Sequence changes in an antibody Fv directed at a RelE/StbE family toxin

The target was an addiction module toxin of the RelE/StbE family from Leptospiraceae, possibly a single domain of the full protein. The site lay across several strands and an adjoining acidic loop, with helices at its edge.

Target sequence: MFQIAETETFEEEIKALRLQQRFDKARKTIYSMLKENPYYGKKLKGNYAGLYRYRLGDYRLIYSIDEEEQIVFMLHVVQRKDAY

Starting Fv: VH: QVQLVESGGGLVKPGGSLRLSCAASGFTFSDAFMNWVRQAPGKGLEWVGRIRDKENGYTTDHAAPVKGRFAISRDDSENTLYLQMNSLKTEDTAVYYCTTSILVTKNGTSVYRNVWGQGTMVTVSS VL: DIQMTQSPSSLSASVGDRVTITCRAGQSVGSNLNWYQQKPGKAPKLLIYAAGSLQSGVPSRFSGSGSGTDFTLTISSLQREDFATYYCQQTKDGYSFGGGTKVEIK

In silico complex, binder last:
């Protein structure tokens, strides 16, 4: 139903955070879930309005949903701030 | 080599009909959503409509100015997209492009690519 | 149909200038926004997709930002080959385009 596209920025951030092996292991499961229902992730507000996040351990995968093209764009990987 | 080539443009009188074709090559046409976009001389880009793939039921959407007058269809066995234009008006005069966004597999992942044809000119004039 | 308001409609600039073009959607489109470049007699070329993602082969002086209703295309140091018309396009509901911004030699 939906297809998943990885942006260059997303790929670079996975590499910079040294997440290649971790994400390669999780990719099939995560992408299968997002292809079936991309709204599983949490909808973001404020400056990230219209984007979604999916948890990967201490990281968040940031993505957008294009309903018209039936594409999920993987945009960023950010580290969860564990607070004080 | 990924390519889209439009054809079928020409001169037609108001109230007439014309059918445009877009021949696709170099990608899996049957998996692509296909679009028509037009541009009147000296003017901006205007989306005309889209047809989805077979898996999504070949559903179509059209921009309001052409709804009911234009019909989009496709023949996946011929890798060809069509635009049937009926009840043509002078404001339909434009270069018509076919365009698509496709996903290309790279190292087990899919990346986004946008493809346009060169366009075909439609002139609606007495 | 989602109306797209693009500004300015034209601008004059010199090589090396920083150029900023804005696009406003009549309702939220999230990050479903593309930027295109078009030169006379040519088909449009995709520069930016998903609001801020640079298409492969596009120079890094191009960048996109924004989400929701307000979007910006920035050219950090204008080059001779960047004199063209630029269009935004929303992809949330239909695929309506902005009116275009012509970037001309000062």
């Amino acid at each position: 139903m939906f297809q998943i596209a990885e942006t260059e920025t997303f790929e670079e951030e996975i590499k910079a955070l040294r997440l290649q092996q971790r994400f390669d292991k999780a990719r099939k499961t995560i992408y299968s879930m997002l292809k079936e229902n991309p709204y599983y992730g949490k909808k973001l507000k404020g400056n990230y309005a219209g984007l979604y996040r999916y948890r990967l351990g201490d990281y968040r995968l940031i993505y957008s949903i294009d309903e018209e093209e039936q594409i999920v764009f993987m945009l960023h990987v950010v580290q969860r701030k564990d607070a004080y | 080599q990924v390519q889209l080539v439009e054809s079928g443009g020409g001169l037609v009188k108001p109230g007439g009909s014309l059918r445009l074709s877009c021949a696709a090559s170099g990608f899996t046409f049957s998996d692509a959503f296909m679009n028509w976009v037009r541009q009147a001389p000296g003017k901006g880009l205007e989306w005309v409509g889209r047809i989805r793939d077979k898996e999504n039921g070949y559903t179509t959407d059209h921009a309001a100015p052409v709804k009911g007058r234009f019909a989009i269809s496709r023949d996946d066995s011929e890798n060809t997209l069509y635009l049937q234009m009926n009840s043509l008006k002078t404001e339909d005069t434009a270069v018509y492009y076919c365009t698509t966004s496709i996903l290309v597999t790279k190292n087990g992942t899919s990346v986004y690519r946008n493809v346009w044809g060169q366009g075909t000119m439609v002139t609606v004039s007495s | 149909d989602i109306q797209m308001t693009q500004s300015p409609s034209s601008l004059s600039a010199s090589v090396g200038d920083r150029v900023t073009i804005t696009c406003r959607a009549g309702q939220s489109v999230g990050s479903n926004l593309n930027w295109y470049q078009q030169k006379p007699g040519k088909a449009p070329k995709l520069l930016i997709y998903a609001a801020g993602s640079l298409q492969s082969g596009v120079p890094s002086r191009f960048s996109g930002s924004g989400s929701g209703t307000d979007f910006t295309l920035t050219i950090s140091s204008l080059q001779r080959e960047d004199f063209a018309t630029y269009y935004c396009q929303q992809t949330k509901d239909g695929y309506s385009f902005g009116g275009g911004t012509k970037v001309e030699i000062k």

Binder residues are marked heavy or light, and numbering is sequential along each chain. All structures were computed, and each outcome is a prediction from a modelled interface, with nothing measured. In the starting model, both chains met the acidic stretch from target D66 to E69 and the neighbouring hydrophobic surface around target F73. Each round was compared with the parent sequence, meaning the best design up to that point.

Round 1. The light G30R variant showed essentially unchanged predicted binding. The glycine, in CDR-L1, had no stable contact, and the arginine only grazed target I65 and E67, forming no salt bridge. Light N32 also lost its hydrogen bond to the backbone of target I65. The change was not kept.

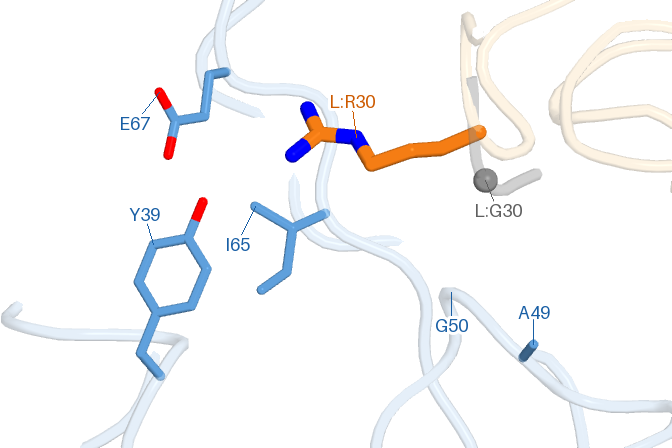
Light G30R near target G50, I65 and E67, with the old side chain in gray, the new one in orange and target residues in blue. Here and below, any dashes link polar atoms that lie close in one sampled model; only those that persist from model to model count as bonds in the text.

Round 2. Heavy R52E with light N32L/A50L/Y95N probably left the binder holding the target far less tightly, as the model could no longer place it reliably. In the parent, heavy R52 formed a salt bridge with target E68, light A50 lay against target F73, and light N32 and Y95 hydrogen-bonded to the target backbone at I65 and E68, respectively. Reversing a charge beside the acidic loop was a plausible cause, but the changes could not be assessed separately. All were dropped.

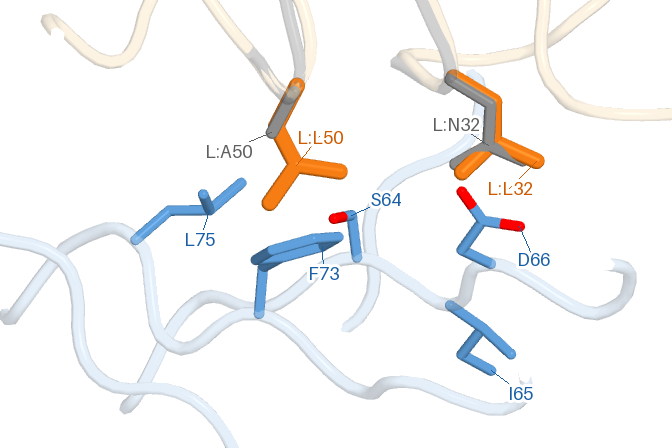
Light A50L/N32L laid onto the parent's pose, with target I65, D66 and F73.

Round 3. Light Q55A was tried, and binding rose according to the model. Neither glutamine nor alanine at this CDR-L2 position made a lasting contact with the target, so the contacts did not explain the gain. The variant became the parent sequence.

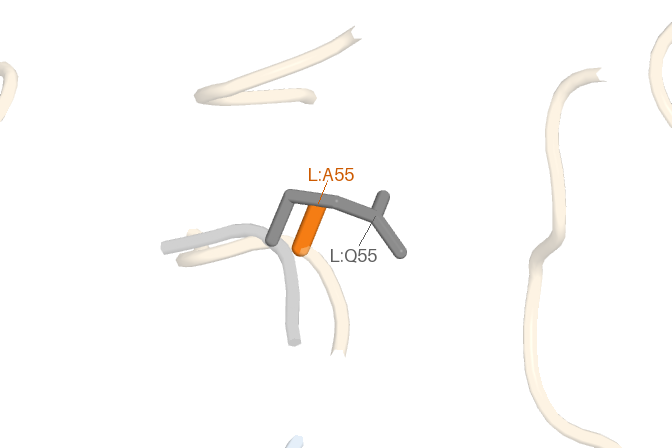
Light Q55A, with no target residue near enough to be drawn.

Round 4. The predicted affinity with light S31E trailed far behind that of the parent. The CDR-L1 serine had lightly touched target L51 and S64, whereas the variant had no dependable pose. A longer, charged side chain may have been hard to accommodate beside a leucine and near an already acidic surface. Serine was retained.

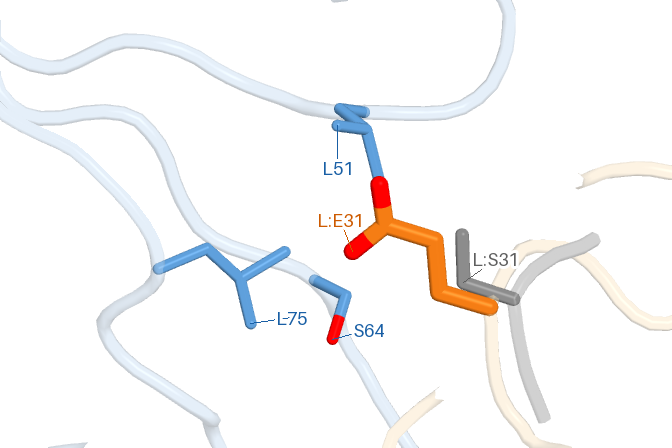
Light S31E laid onto the parent's pose, with target L51, S64 and L75.

Round 5. The variant combining heavy S110R/Y112K with light K92R/D93N showed greatly reduced predicted binding and was discarded. In the parent, heavy S110 paired backbone to backbone with target E6, and heavy Y112 rested on target E69, I71 and F73. Light K92 and D93 both lay near target E68. Adding positive charge might have seemed suited to this acidic site, yet no reliable complex emerged. Loss of the tyrosine ring may have outweighed any attraction, although this round did not isolate it.

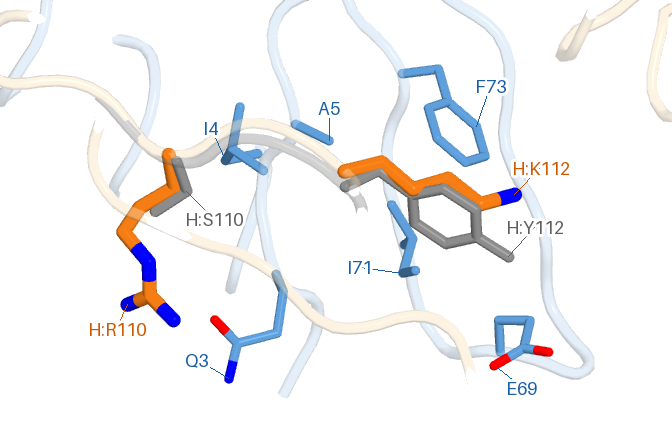
Heavy S110R/Y112K with target Q3, A5, E69, I71 and F73.

Round 6. Light Y49M was predicted to leave the binder much more weakly bound. Although a framework residue, the tyrosine had packed against target T7 and F73, and with methionine the binder's placement became uncertain. A flexible hydrophobic chain apparently could not replace the broad, rigid face of the ring. Tyrosine stayed.

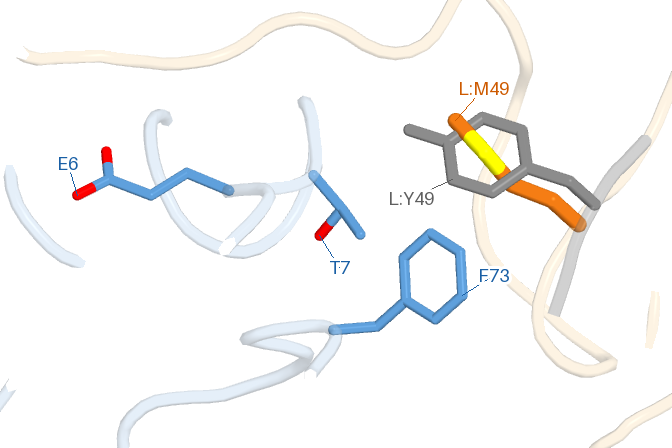
Light Y49M with target E6, T7 and F73.

Round 7. Heavy E55D/S110D was tried with light N32D/Y49R, and modelled binding dropped sharply. Heavy E55, heavy S110 and light N32 had hydrogen-bonded to the target backbone at M1, E6 and I65, respectively, but the variant gave no trustworthy pose. It again removed the light Y49 ring and put an aspartate where light N32 had touched target D66. Either could have contributed, and the set was rejected.

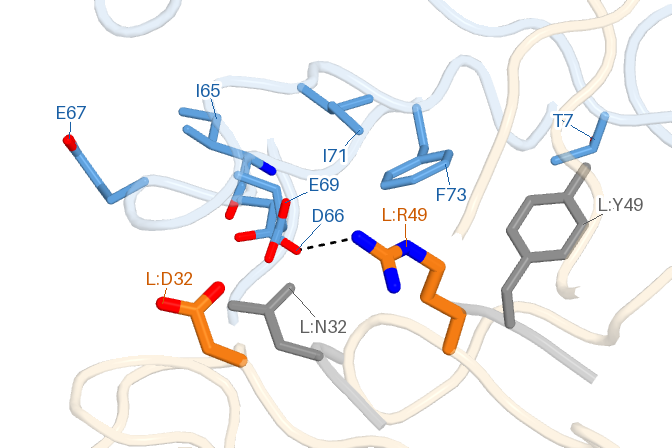
Light N32D/Y49R with target T7, I65, D66 and F73.

Round 8. The computed affinity with heavy G108L fell short of the parent's. The CDR-H3 glycine had brushed target R27, and leucine made only glancing contact with target D24 and R27. The light G94 backbone gained a hydrogen bond to target E68, but heavy S110 lost its backbone pairing with target E6. This suggested that glycine allowed a loop shape supporting that pairing. Glycine was kept.

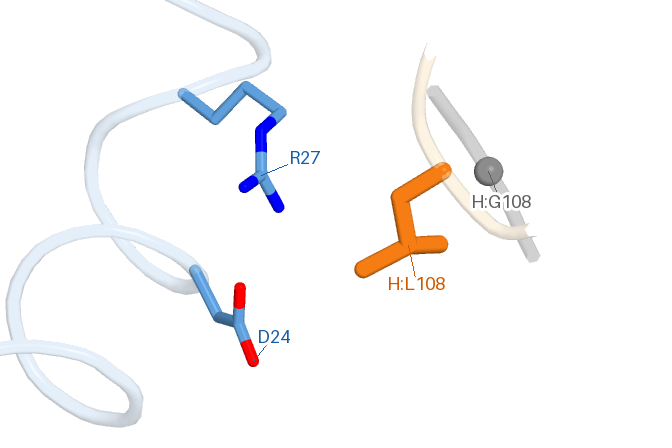
Heavy G108L with target D24 and R27.

Round 9. The heavy L103G variant showed much weaker predicted binding. This CDR-H3 leucine had rested against target Q3, and without it the model settled on no clear pose. Glycine removed the packing surface and may also have loosened the loop. The parent sequence stood.

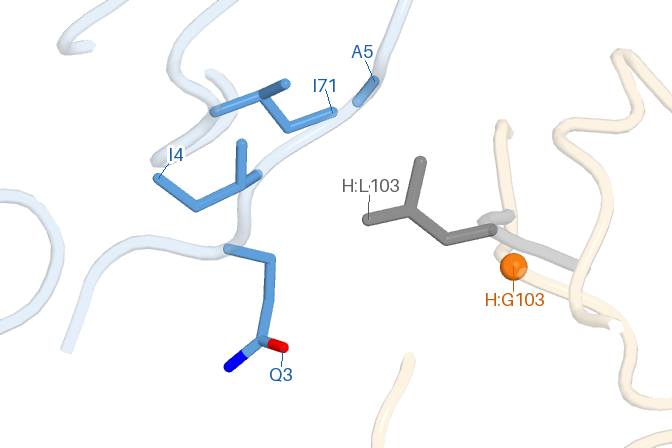
Heavy L103G laid onto the parent's pose, with target Q3, I4, A5 and I71.

Round 10. Heavy Y112R probably left the binder binding far less tightly, by the model's estimate. The CDR-H3 tyrosine had hydrogen-bonded to target E69 while covering target E69, I71 and F73. Arginine could in principle pair with the glutamate, but the variant could not be placed with confidence. As with lysine in round 5, a charged chain seemed a poor substitute for a ring over this hydrophobic patch. The change was dropped.

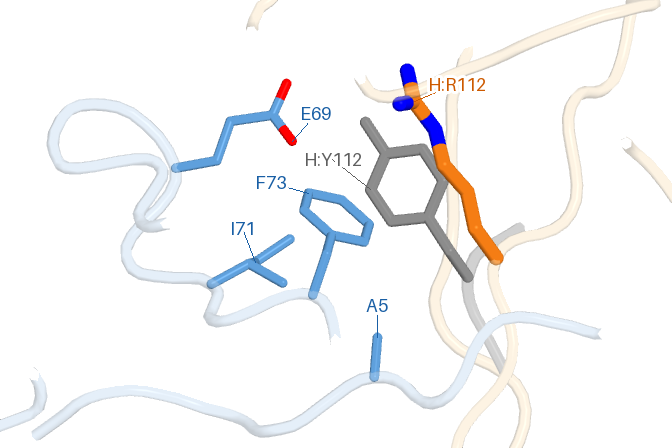
Heavy Y112R with target A5, E69, I71 and F73.

Round 11. Light Y95G was tried, and predicted binding held about steady. The CDR-L3 tyrosine had lain against target E68 and E69, whereas glycine made no persistent contact. Its packing on the acidic loop therefore appeared dispensable in this background. With no gain, the parent kept tyrosine.

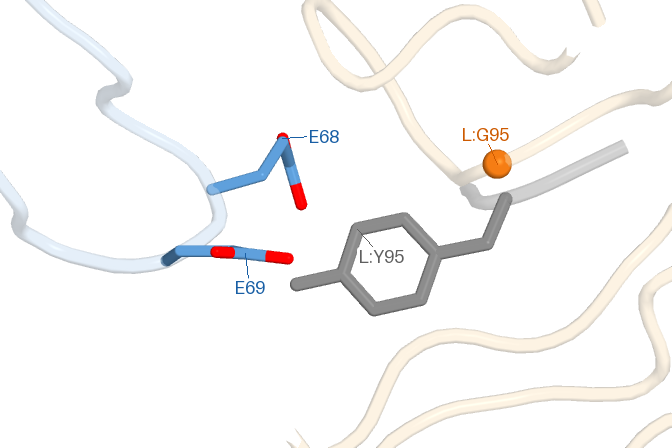
Light Y95G with target E68 and E69.

Round 12. The expected affinity with light K92Y was far below that of the parent. The CDR-L3 lysine had only skimmed target E68, so direct contact hardly explained why the variant lacked a reliable pose. The positive charge may have helped near the acidic loop, or the ring may have disturbed CDR-L3. Lysine was retained.

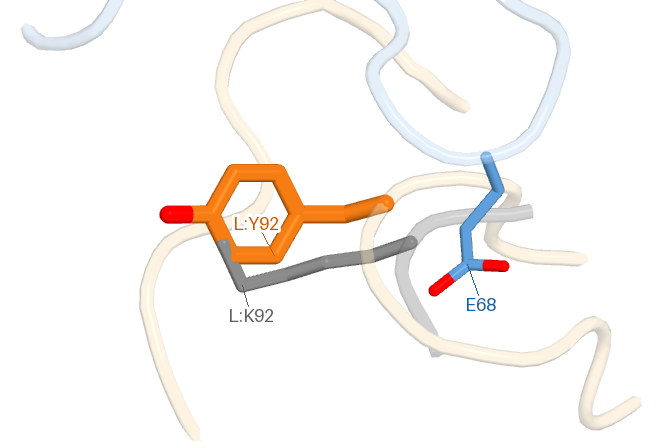
Light K92Y with target E68.

Round 13. The light G94Y variant showed greatly improved predicted binding. Glycine had made only marginal contact with target E68 in the parent, while the tyrosine hydrogen-bonded to it through its own backbone. Heavy R50 gained a hydrogen bond to the target E68 backbone, light Y95 gained one to target E69, and heavy D61 no longer sat near the like charge of target E68. Heavy Y112 ceased packing against target E69. The benefit seemed to come from a reseating of the binder around the acidic loop, more than from contacts of the new ring. This variant became the parent sequence.

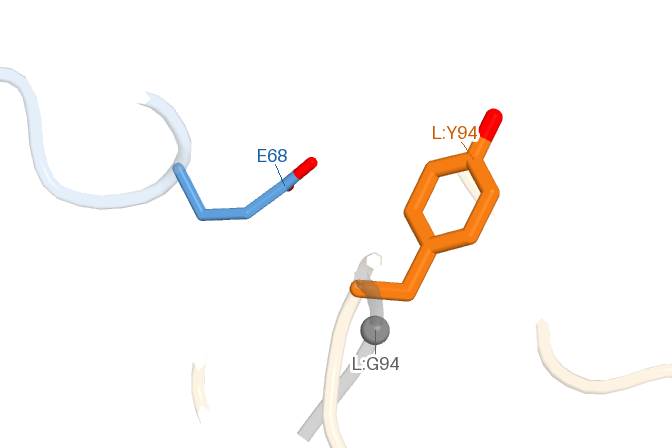
Light G94Y with target E68.

Round 14. Heavy F33L/S101G with light S53I/D93T was predicted to leave the binder far less tightly bound. Heavy F33 in CDR-H1 had packed against target E69 and Q70, but leucine merely grazed target E68 and E69. Heavy position 101 stayed in slight contact with target E69. Light I53 added target L75 to its contact with target T7, and light T93 removed a like charge near target E68. Against these apparent gains, heavy R50 lost its hydrogen bond to the target E68 backbone, and light N32 and A50 lost their packing on target D66 and F73, respectively. No single change could be blamed, and none was kept.

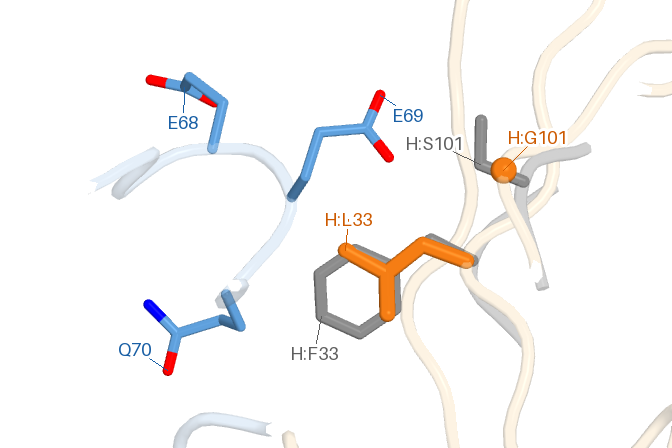
Heavy F33L/S101G with target E68, E69 and Q70.

Round 15. Heavy T109V was tried, and binding stayed roughly level in the model. The similarly shaped threonine and valine both lay against target E6, suggesting that the hydroxyl mattered little at this CDR-H3 position. The parent was unchanged.

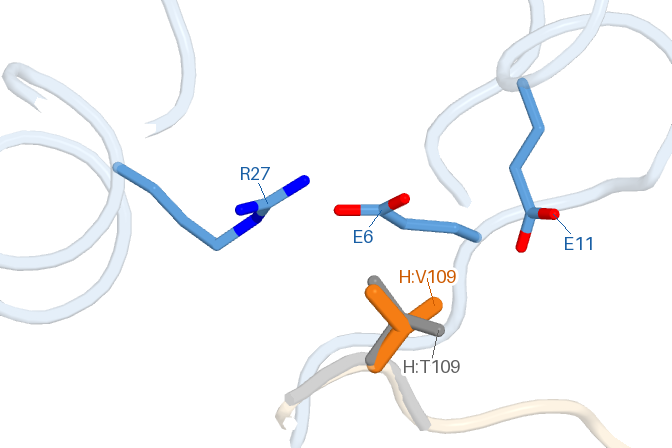
Heavy T109V with target E6, E11 and R27.

Round 16. The predicted affinity with light G30R, now on the updated parent, about equalled that of the parent. Glycine had brushed target A49 and G50, and arginine made similarly faint contact with target Y39, G50 and Y52. As in round 1, it formed no salt bridge and was not adopted.

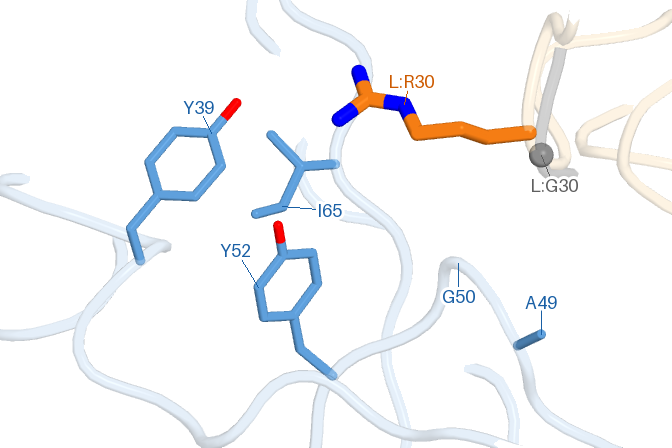
Light G30R with target Y39, A49, G50, Y52 and I65.

Round 17. The variant combining heavy T109V with light G30R/S31N/N32L showed improved predicted binding. Light R30 now packed against target G50, hydrogen-bonded to the target I65 backbone and formed a salt bridge with target E67. Light N31 turned the serine's faint contacts into packing on target L51 and a hydrogen bond to target S64. Light L32 stayed against target D66 but gave up the asparagine's bond to target I65. Heavy V109 still met target E6, while heavy N56 gained a hydrogen bond to target Q70 and heavy L103 reached target A5. Because heavy T109V and light G30R had each been neutral alone, the gain probably depended on light S31N, light N32L or the combination. All were kept.

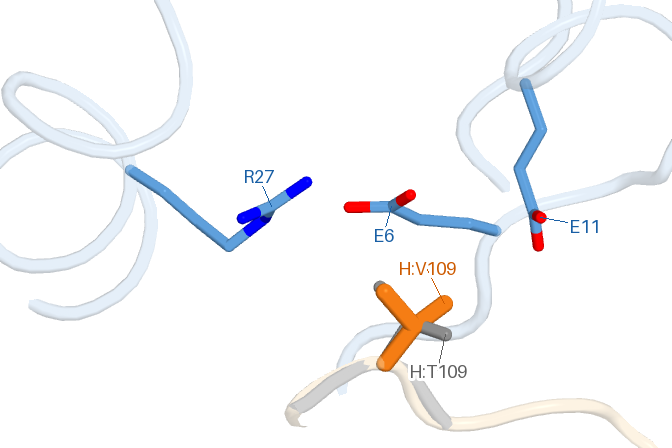
Heavy T109V with target E6, E11 and R27.

The best design came from round 17 and carried heavy T109V with light G30R/S31N/N32L/Q55A/G94Y. Its predicted binding was far better than that of the starting Fv, and its interface was modelled with confidence.

Final Fv: VH: QVQLVESGGGLVKPGGSLRLSCAASGFTFSDAFMNWVRQAPGKGLEWVGRIRDKENGYTTDHAAPVKGRFAISRDDSENTLYLQMNSLKTEDTAVYYCTTSILVTKNGVSVYRNVWGQGTMVTVSS VL: DIQMTQSPSSLSASVGDRVTITCRAGQSVRNLLNWYQQKPGKAPKLLIYAAGSLASGVPSRFSGSGSGTDFTLTISSLQREDFATYYCQQTKDYYSFGGGTKVEIK

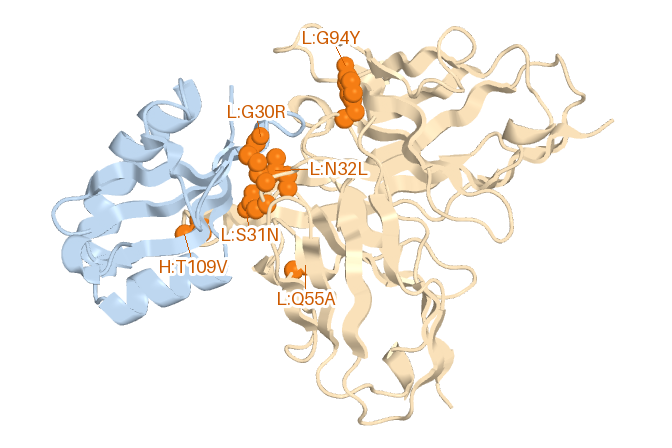
The whole final complex, with the target in pale blue, the binder in pale orange and side chains that differ from the start as orange spheres.

Overall, the predictions favored aromatic side chains over the surface around target F73, with heavy Y112 also covering target I71 and light Y49 covering target T7. Along the strand from target Q3 to E6, they favored a hydrophobic side chain at heavy 103, glycine at heavy 108 and backbone pairing through heavy S110. Either threonine or valine served at heavy 109.

At the acidic loop, the favored arrangement combined positive residues (heavy R50, light R30 and light K92) with hydrogen bonds from light T91, Y94 and Y95 and packing by heavy F33. Tyrosine at light 94 gave the largest predicted gain from a single change, and alanine at light 55 helped without evident contact. In CDR-L1, arginine, asparagine and leucine at light 30 to 32 were favored as a group. The predictions argued against glutamate at light 31, tyrosine at light 92, removing the heavy 103 side chain, and exchanging the rings beside target F73 for flexible or charged side chains, even positive ones that might seem to suit so acidic a site.